A tyrosine on a loop of the regulatory protein RecX, from unclassified Desulfobacteraceae, sits near the middle of the site that this 70-residue minibinder covers with two helices.

Target sequence: MPENNDIDREERLYEAMQTAAWILTRRSYTAHDLKAKLLQKGIPDDLLTDVISECKRKRYINDESAAEYYFEEFKRRCYGPHYIRATMKKHGLSPEVIEKTFLKYKEQYDEMQIANYAILKKKQAFARETDLKKRREKMQRYLYSRGFCQDIIIETVKSFEGQSDSAVYRRPPRSF

Starting binder: SLQQEAQRILIGKLAVEKVIRALRRSGDDSEDVKALIAVLEGIAAIFEPQLQEAFQAMREAEASGEEDEQ

Predicted complex (target, then binder):
Amino acid sequence: MPENNDIDREERLYEAMQTAAWILTRRSYTAHDLKAKLLQKGIPDDLLTDVISECKRKRYINDESAAEYYFEEFKRRCYGPHYIRATMKKHGLSPEVIEKTFLKYKEQYDEMQIANYAILKKKQAFARETDLKKRREKMQRYLYSRGFCQDIIIETVKSFEGQSDSAVYRRPPRSF
Amino acid sequence: SLQQEAQRILIGKLAVEKVIRALRRSGDDSEDVKALIAVLEGIAAIFEPQLQEAFQAMREAEASGEEDEQ
């Protein structure tokens, strides 16, 4: 008896590609996140590898571009490198893509300046804590939760405490 | 918006492909129908690079941070 599976599979693959294309018209996705979204939409697991491969072949998705988006978005939101790397990893970006992105944009990412700006945005919240030791601990915990490196956290807090008035801490201009 | 442009291109591509698939399902294998399918496939192929460029433009806008709300 001839199998209907090849014809049925071709139709299901076509429909899955339509679903993927519609998802991508709303925003870009990593390969990993598109796969997860297609699973959520009920696309059978046996089609997912073929759909993702075809989307890559057609250049409908590009994980390097997605990594650049996450890097810039979270830099703008004043997150540190540990948080940005963790976010990229969560979205299924490979270590090679993640480190290539950090290397490509290292001239545009000054961790100390970003940490200073993160503190400045929360200046009034920290000022409510009048106990200087508790304020320092709150500032350090906040910077840690945003993924800044430990030596940067320590230096940023010391610099902030040494100035007592942080009017000089502003978002730096973009590179010349 | 870049999203609306990508959606319009996709709509056009899918509309042509729907006609092609309906013609193939009809079982009509006359030379006239075969020729029509070939022309329609050529039209669908024109949409493909447009769609690729639309998705590329969306990715570039997102990476630069210049994307506006729809």
């Amino acid at each position: 008896m001839p199998e209907n599976n090849d014809i049925d599979r071709e139709e299901r693959l076509y429909e899955a590609m339509q679903t993927a294309a519609w998802i991508l018209t709303r925003r870009s996705y990593t390969a990993h996140d598109l796969k997860a979204k297609l699973l959520q939409k009920g696309i059978p697991d046996d089609l997912l590898t073929d759909v993702i491969s075809e989307c890559k072949r057609k250049r409908y998705i590009n994980d390097e571009s997605a990594a650049e988006y996450y890097f810039e978005e979270f830099k703008r939101r004043c997150y540190g490198p540990h948080y940005i790397r963790a976010t990229m990893k969560k979205h299924g970006l490979s270590p090679e893509v993640i480190e290539k992105t950090f290397l490509k944009y290292k001239e545009q990412y000054d961790e100390m300046q970003i940490a200073n700006y993160a503190i400045l945005k929360k200046k009034q919240a920290f000022a409510r804590e009048t106990d200087l030791k508790k304020r320092r601990e709150k500032m350090q915990r906040y910077l840690y939760s945003r993924g800044f490196c430990q030596d940067i956290i320590i230096e940023t807090v010391k610099s902030f405490e040494g100035q007592s008035d942080s009017a000089v801490y502003r978002r730096p201009p973009r590179s010349f | 918006s870049l999203q609306q442009e990508a959606q319009r291109i996709l709509i056009g591509k899918l509309a042509v492909e729907k006609v092609i698939r309906a013609l193939r399902r009809s079982g009509d294998d006359s030379e006239d129908v075969k020729a029509l399918i070939a022309v329609l496939e050529g039209i669908a192929a024109i949409f493909e690079p447009q769609l690729q460029e639309a998705f590329q433009a969306m990715r570039e806008a997102e990476a630069s941070g210049e994307e506006d709300e729809q």

That tyrosine, the target's Tyr60, meets the binder's second helix, while the first helix runs along the target's Tyr14, Trp22 and Thr25. Every structure and binding effect here is a computed estimate, not a measurement.

## Variant 1

Suppose someone swaps in A63I. Is that an upgrade for binding?

Prediction: Yes, an upgrade. The binder's Ala63, on the second helix, only grazes the target's Glu68, Tyr69 and Glu72. Isoleucine rests against the target's Ser65, Glu68 and Tyr69, and its backbone hydrogen-bonds to Arg76. The larger nonpolar side chain probably covers surface that alanine cannot reach. A63I is carried forward.

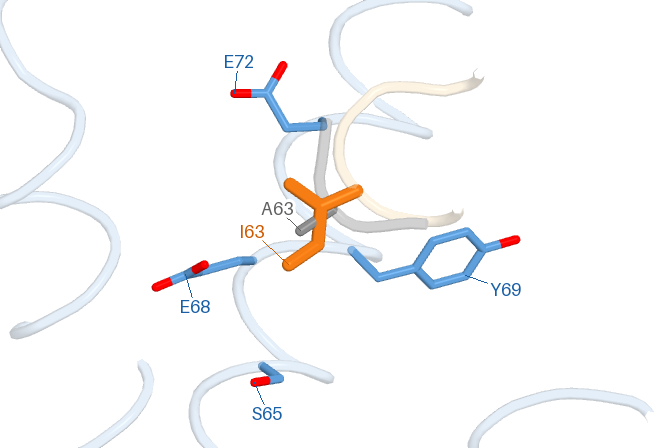
A63I, with the old side chain in gray, the new one in orange, and the target's Ser65, Glu68, Tyr69 and Glu72 in blue. These views use one predicted model apiece and draw its polar contacts as dashes; the description keeps to bonds found in a majority of the models.

## Variant 2

Suppose Q3S is introduced. What happens to binding?

Prediction: Probably little change. At the start of the first helix, the binder's Gln3 leans on the target's Arg26, whereas serine hydrogen-bonds to the backbone of the target's Thr25. The trade seems even, and the best design so far stays as it is.

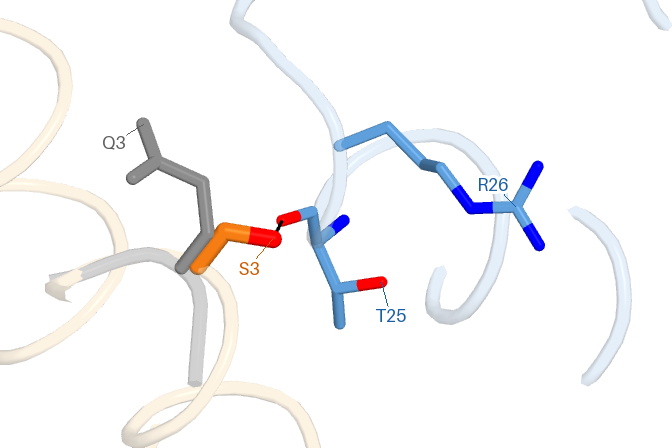
Q3S beside the target's Thr25 and Arg26.

## Variant 3

Does L10F strengthen the binder's hold?

Prediction: No, binding gets weaker. The binder's Leu10 nestles against the target's Ala21, Trp22 and Thr25. Phenylalanine reaches Met17 and Tyr60 but leaves Trp22. Further along the helix, the binder's Leu14 also loses Trp22, and its Glu17 loses the target's Tyr14. Despite some new contacts, the ring appears to disturb the helix's fit, so leucine stays.

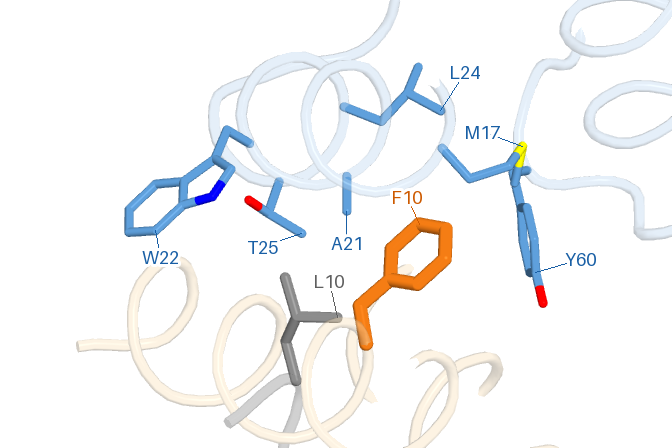
L10F among the target's Met17, Ala21, Trp22, Leu24, Thr25 and Tyr60.

## Variant 4

Could Q3S+Q7S+I11E give a tighter hold?

Prediction: No, a looser hold. The binder's Ser3 again bonds to the target's Thr25 backbone. Ser7 hydrogen-bonds to Thr25 but gives up glutamine's contact with the target's Trp22, which Glu11 only brushes where isoleucine sat against it. Uncovering the tryptophan may be the cost, though no single mutation can be blamed.

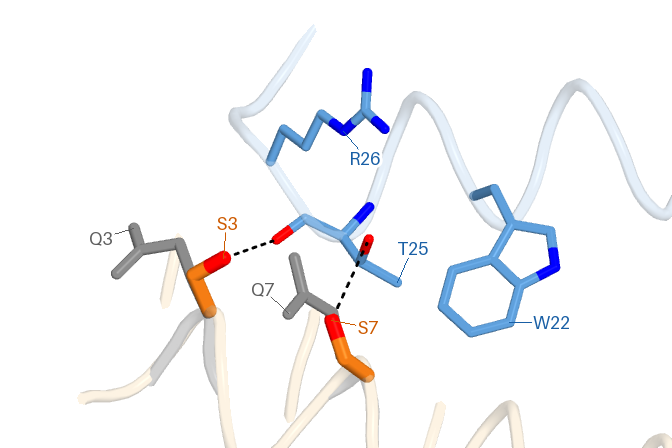
Q7S and Q3S near the target's Trp22, Thr25 and Arg26.

## Variant 5

Should I expect L10E+R21H+I63K to boost binding?

Prediction: No, expect a steep decline. The binder settles differently, and none of the new side chains keeps a lasting contact. Charges replace the nonpolar Leu10 and Ile63, while histidine loses the salt bridging and the contact with the target's Tyr14 that the binder's Arg21 supplied. Any of these losses could contribute.

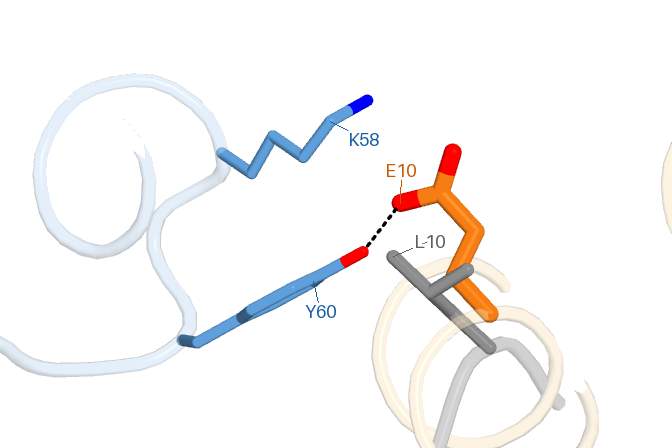
L10E with the target's Lys58 and Tyr60, the earlier binder overlaid on the new pose.

## Variant 6

Which bin fits Q3S+D68V+Q70A: stronger binder, weaker binder or no change?

Prediction: Stronger binder. The binder's Ser3 makes its bond to the target's Thr25 backbone. In the binder's tail, Val68 skims the target's Arg26, where aspartate had no stable contact, and position 70 stays free. Q3S alone changed little, so the tail or the combination may matter, but these contacts do not explain the gain. All three mutations join A63I in the best design so far.

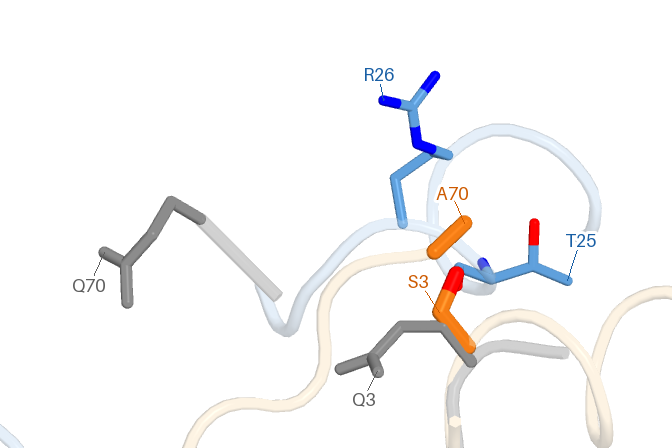
Q3S and Q70A, shown with the target's Thr25 and Arg26.

## Variant 7

Would swapping in Q7N+R21E+R59K be an upgrade?

Prediction: No, a large downgrade, with the binder repositioned. Its Asn7 keeps glutamine's partners, but Glu21 puts a negative charge near the target's Glu10 and Glu54, where arginine formed a salt bridge with Glu10. The binder's Lys59 loses arginine's hydrogen bonds to the backbone of the target's Arg59 and Tyr60. Repulsion and lost bonds plausibly share the blame.

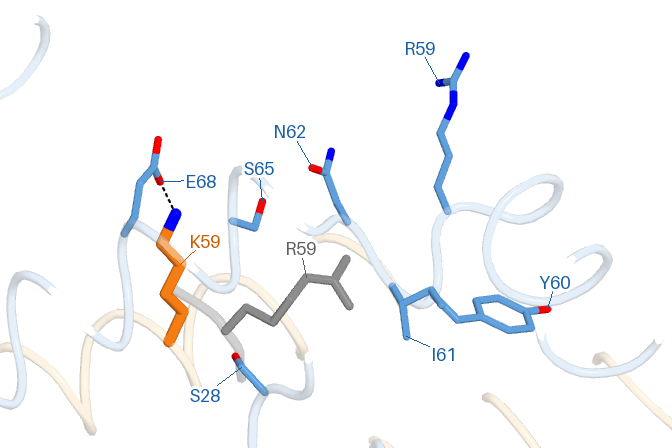
R59K beside the target's Ser28, Arg59, Tyr60, Asn62 and Ser65.

## Variant 8

What happens to binding if Q7N+E17I+E48D is introduced?

Prediction: It probably weakens. The binder's Asn7 hardly reaches the target's Trp22 and Thr25. Ile17 touches the target's Tyr14 but cannot make glutamate's hydrogen bond. Asp48 pairs with the target's Lys58 and still bonds to Tyr60, yet no longer lies against them, and the binder's Gln52 loses its hydrogen bonds nearby. Shorter side chains may fit this surface less closely.

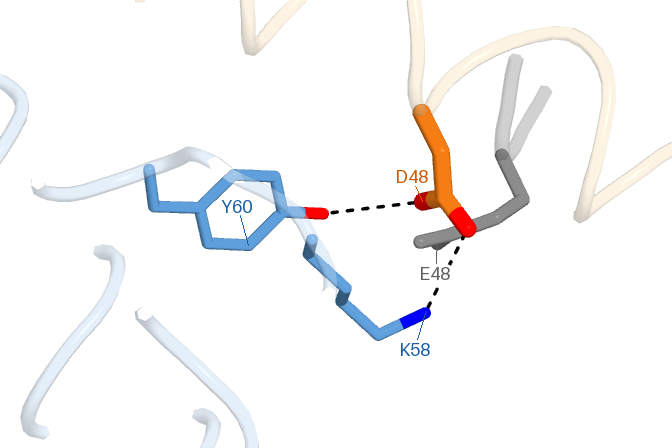
E48D next to the target's Lys58 and Tyr60.

## Variant 9

Does E48Y+F55M+R59N strengthen binding?

Prediction: No, binding gets much weaker. On the binder's second helix, Tyr48 keeps the target's Lys58 but loses Tyr60. Met55 retains phenylalanine's contacts with the target's Ala21, Leu24 and Tyr60, but misses Thr25. Asn59 bonds to the target's Ser28 instead of the backbone around Tyr60. Together they probably loosen the grip on the site's center.

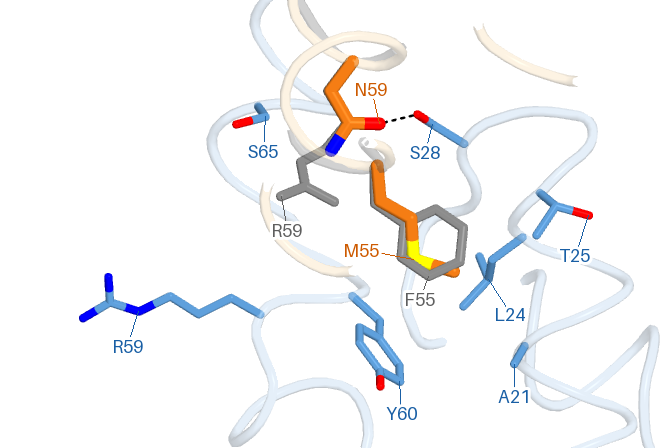
F55M and R59N with the target's Ala21, Leu24, Thr25, Ser28 and Tyr60.

## Variant 10

Could L14Y+R21W+L51F tighten the hold?

Prediction: No, a far looser hold, although each ring touches more of the target. The binder's Tyr14 adds a hydrogen bond to the target's Glu15, and Phe51 extends beyond Tyr60 to Ala21 and Thr25. Trp21 lies over the target's Glu10, Glu11 and Tyr14 but forfeits arginine's salt bridge. Crowding or the missing charge may outweigh the additions.

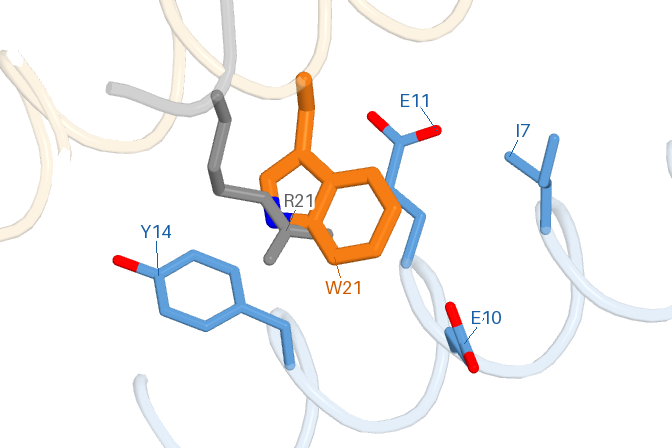
R21W by the target's Ile7, Glu10, Glu11 and Tyr14.

## Variant 11

Should I expect a boost from I11E?

Prediction: No, expect about the same binding. The binder's Glu11 lies against the target's Trp22 as isoleucine does, perhaps through its nonpolar stem. This tolerance casts suspicion on Q7S, or the combination, in variant 4. Isoleucine stays.

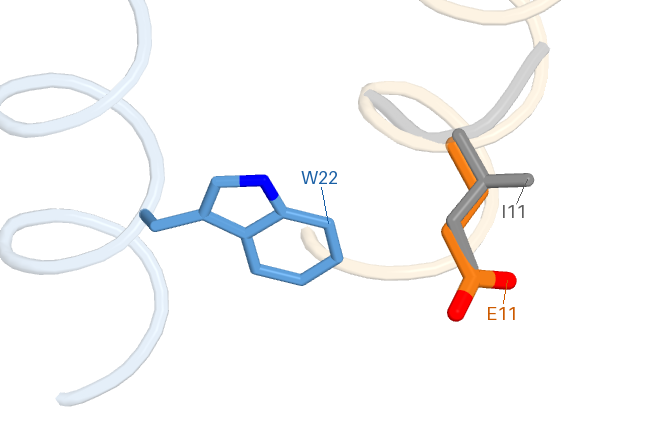
I11E beside the target's Trp22.

## Variant 12

Is R59Y a stronger binder, a weaker binder or no different?

Prediction: Weaker binder. Tyrosine spreads over the target's Ser28, Ile61, Asn62, Ser65 and Ala66, bonding to the backbone of Tyr29 and Asn62. However, arginine's bonds to the backbone of the target's Arg59 and Tyr60 disappear, as does the bond from the binder's Gln52 to the target's Arg59. This lone mutation suggests that the original network matters more than broad contact.

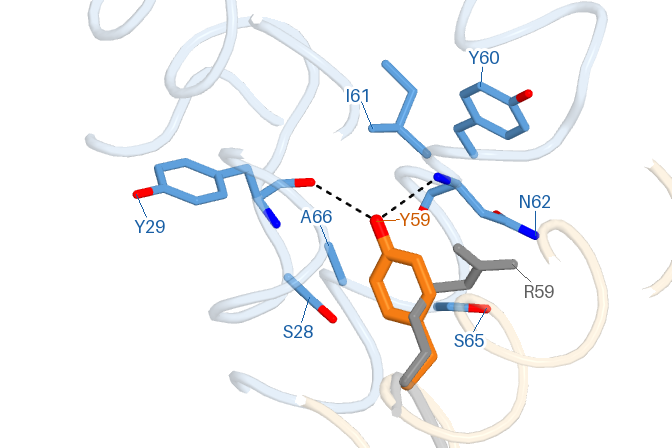
R59Y among the target's Ser28, Tyr29, Tyr60, Ile61, Asn62, Ser65 and Ala66.

## Variant 13

Suppose someone swaps in I11V+Q52E+R59L. Is it an upgrade?

Prediction: No, a downgrade. The binder's Val11 still meets the target's Trp22. Glu52 gains a salt bridge with the target's Arg59 but gives up glutamine's contacts with Lys58 and Tyr60. Leu59 turns to the target's Ser28, Ala66 and Tyr69, and its side chain cannot hydrogen-bond. Again, lost bonds to the target's backbone are a plausible cause.

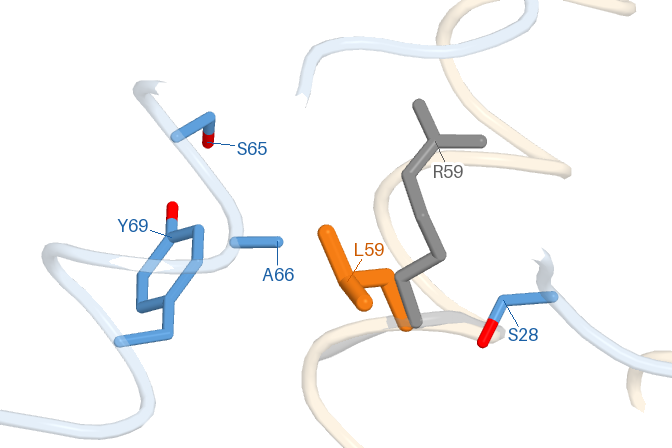
R59L with the target's Ser28, Ser65, Ala66 and Tyr69, the earlier binder overlaid on the new pose.

## Variant 14

Suppose L10V+Q52M+F55N is introduced. What becomes of binding?

Prediction: It probably weakens sharply. The binder cannot be placed reliably, so its new contacts are unknown. The mutations shrink Leu10 and make Phe55 polar, both at the target's Ala21 and Thr25, and remove Gln52's hydrogen-bonding amide. That likely undermines the core of the interface.

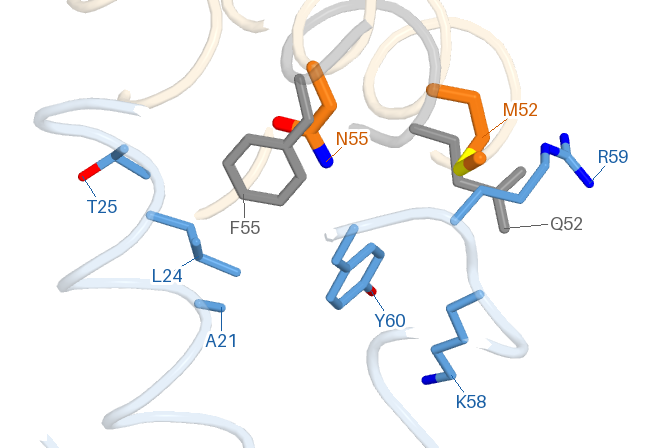
F55N and Q52M near the target's Ala21, Leu24, Thr25, Lys58, Arg59 and Tyr60, with the variant overlaid on the earlier pose.

## Variant 15

Does Q7N+E17D+E48A strengthen the hold?

Prediction: No, binding gets much weaker. The binder's Asn7 only skims the target's Trp22 and Thr25, Asp17 loses the hydrogen bond to the target's Tyr14, and Ala48 lets go of Lys58 and Tyr60. All three side chains are shorter, suggesting that reach matters, though their effects cannot be separated.

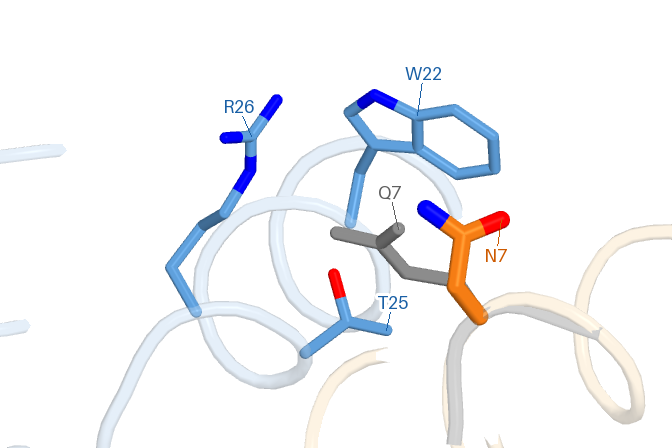
Q7N near the target's Trp22, Thr25 and Arg26.

## What does this target want?

The best design overall is variant 6, carrying Q3S+A63I+D68V+Q70A. It is predicted to bind far better than the start, with a confidently modelled interface.

Final binder: SLSQEAQRILIGKLAVEKVIRALRRSGDDSEDVKALIAVLEGIAAIFEPQLQEAFQAMREAEISGEEVEA

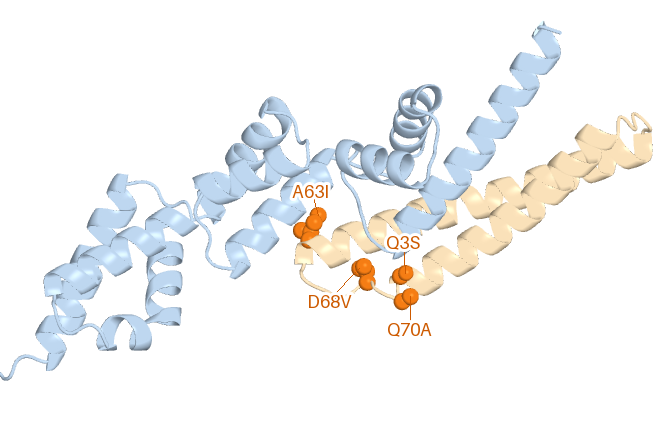
The final complex, with the target in pale blue, the binder in pale orange and the mutated side chains as orange spheres.

The predictions favor a nonpolar core, with the binder's Leu10 and Phe55 against the target's Ala21 and Thr25, and Ile63 reaching the target's Tyr69. Around the target's Tyr60, they favor long polar side chains: the binder's Glu48, Gln52 and especially Arg59. On the binder's first helix, Gln7 suits the target's Trp22, Glu17 its Tyr14, and Arg21 its acidic Glu10. Binder positions 3 and 11 tolerate some change.

Single mutations support Leu10, Arg59 and Ile63 most directly, while the other preferences rest on combined changes. The predictions argue against adding rings merely for more contact, shortening polar side chains that reach the target, making the core polar, or facing the target's Glu10 with another negative charge.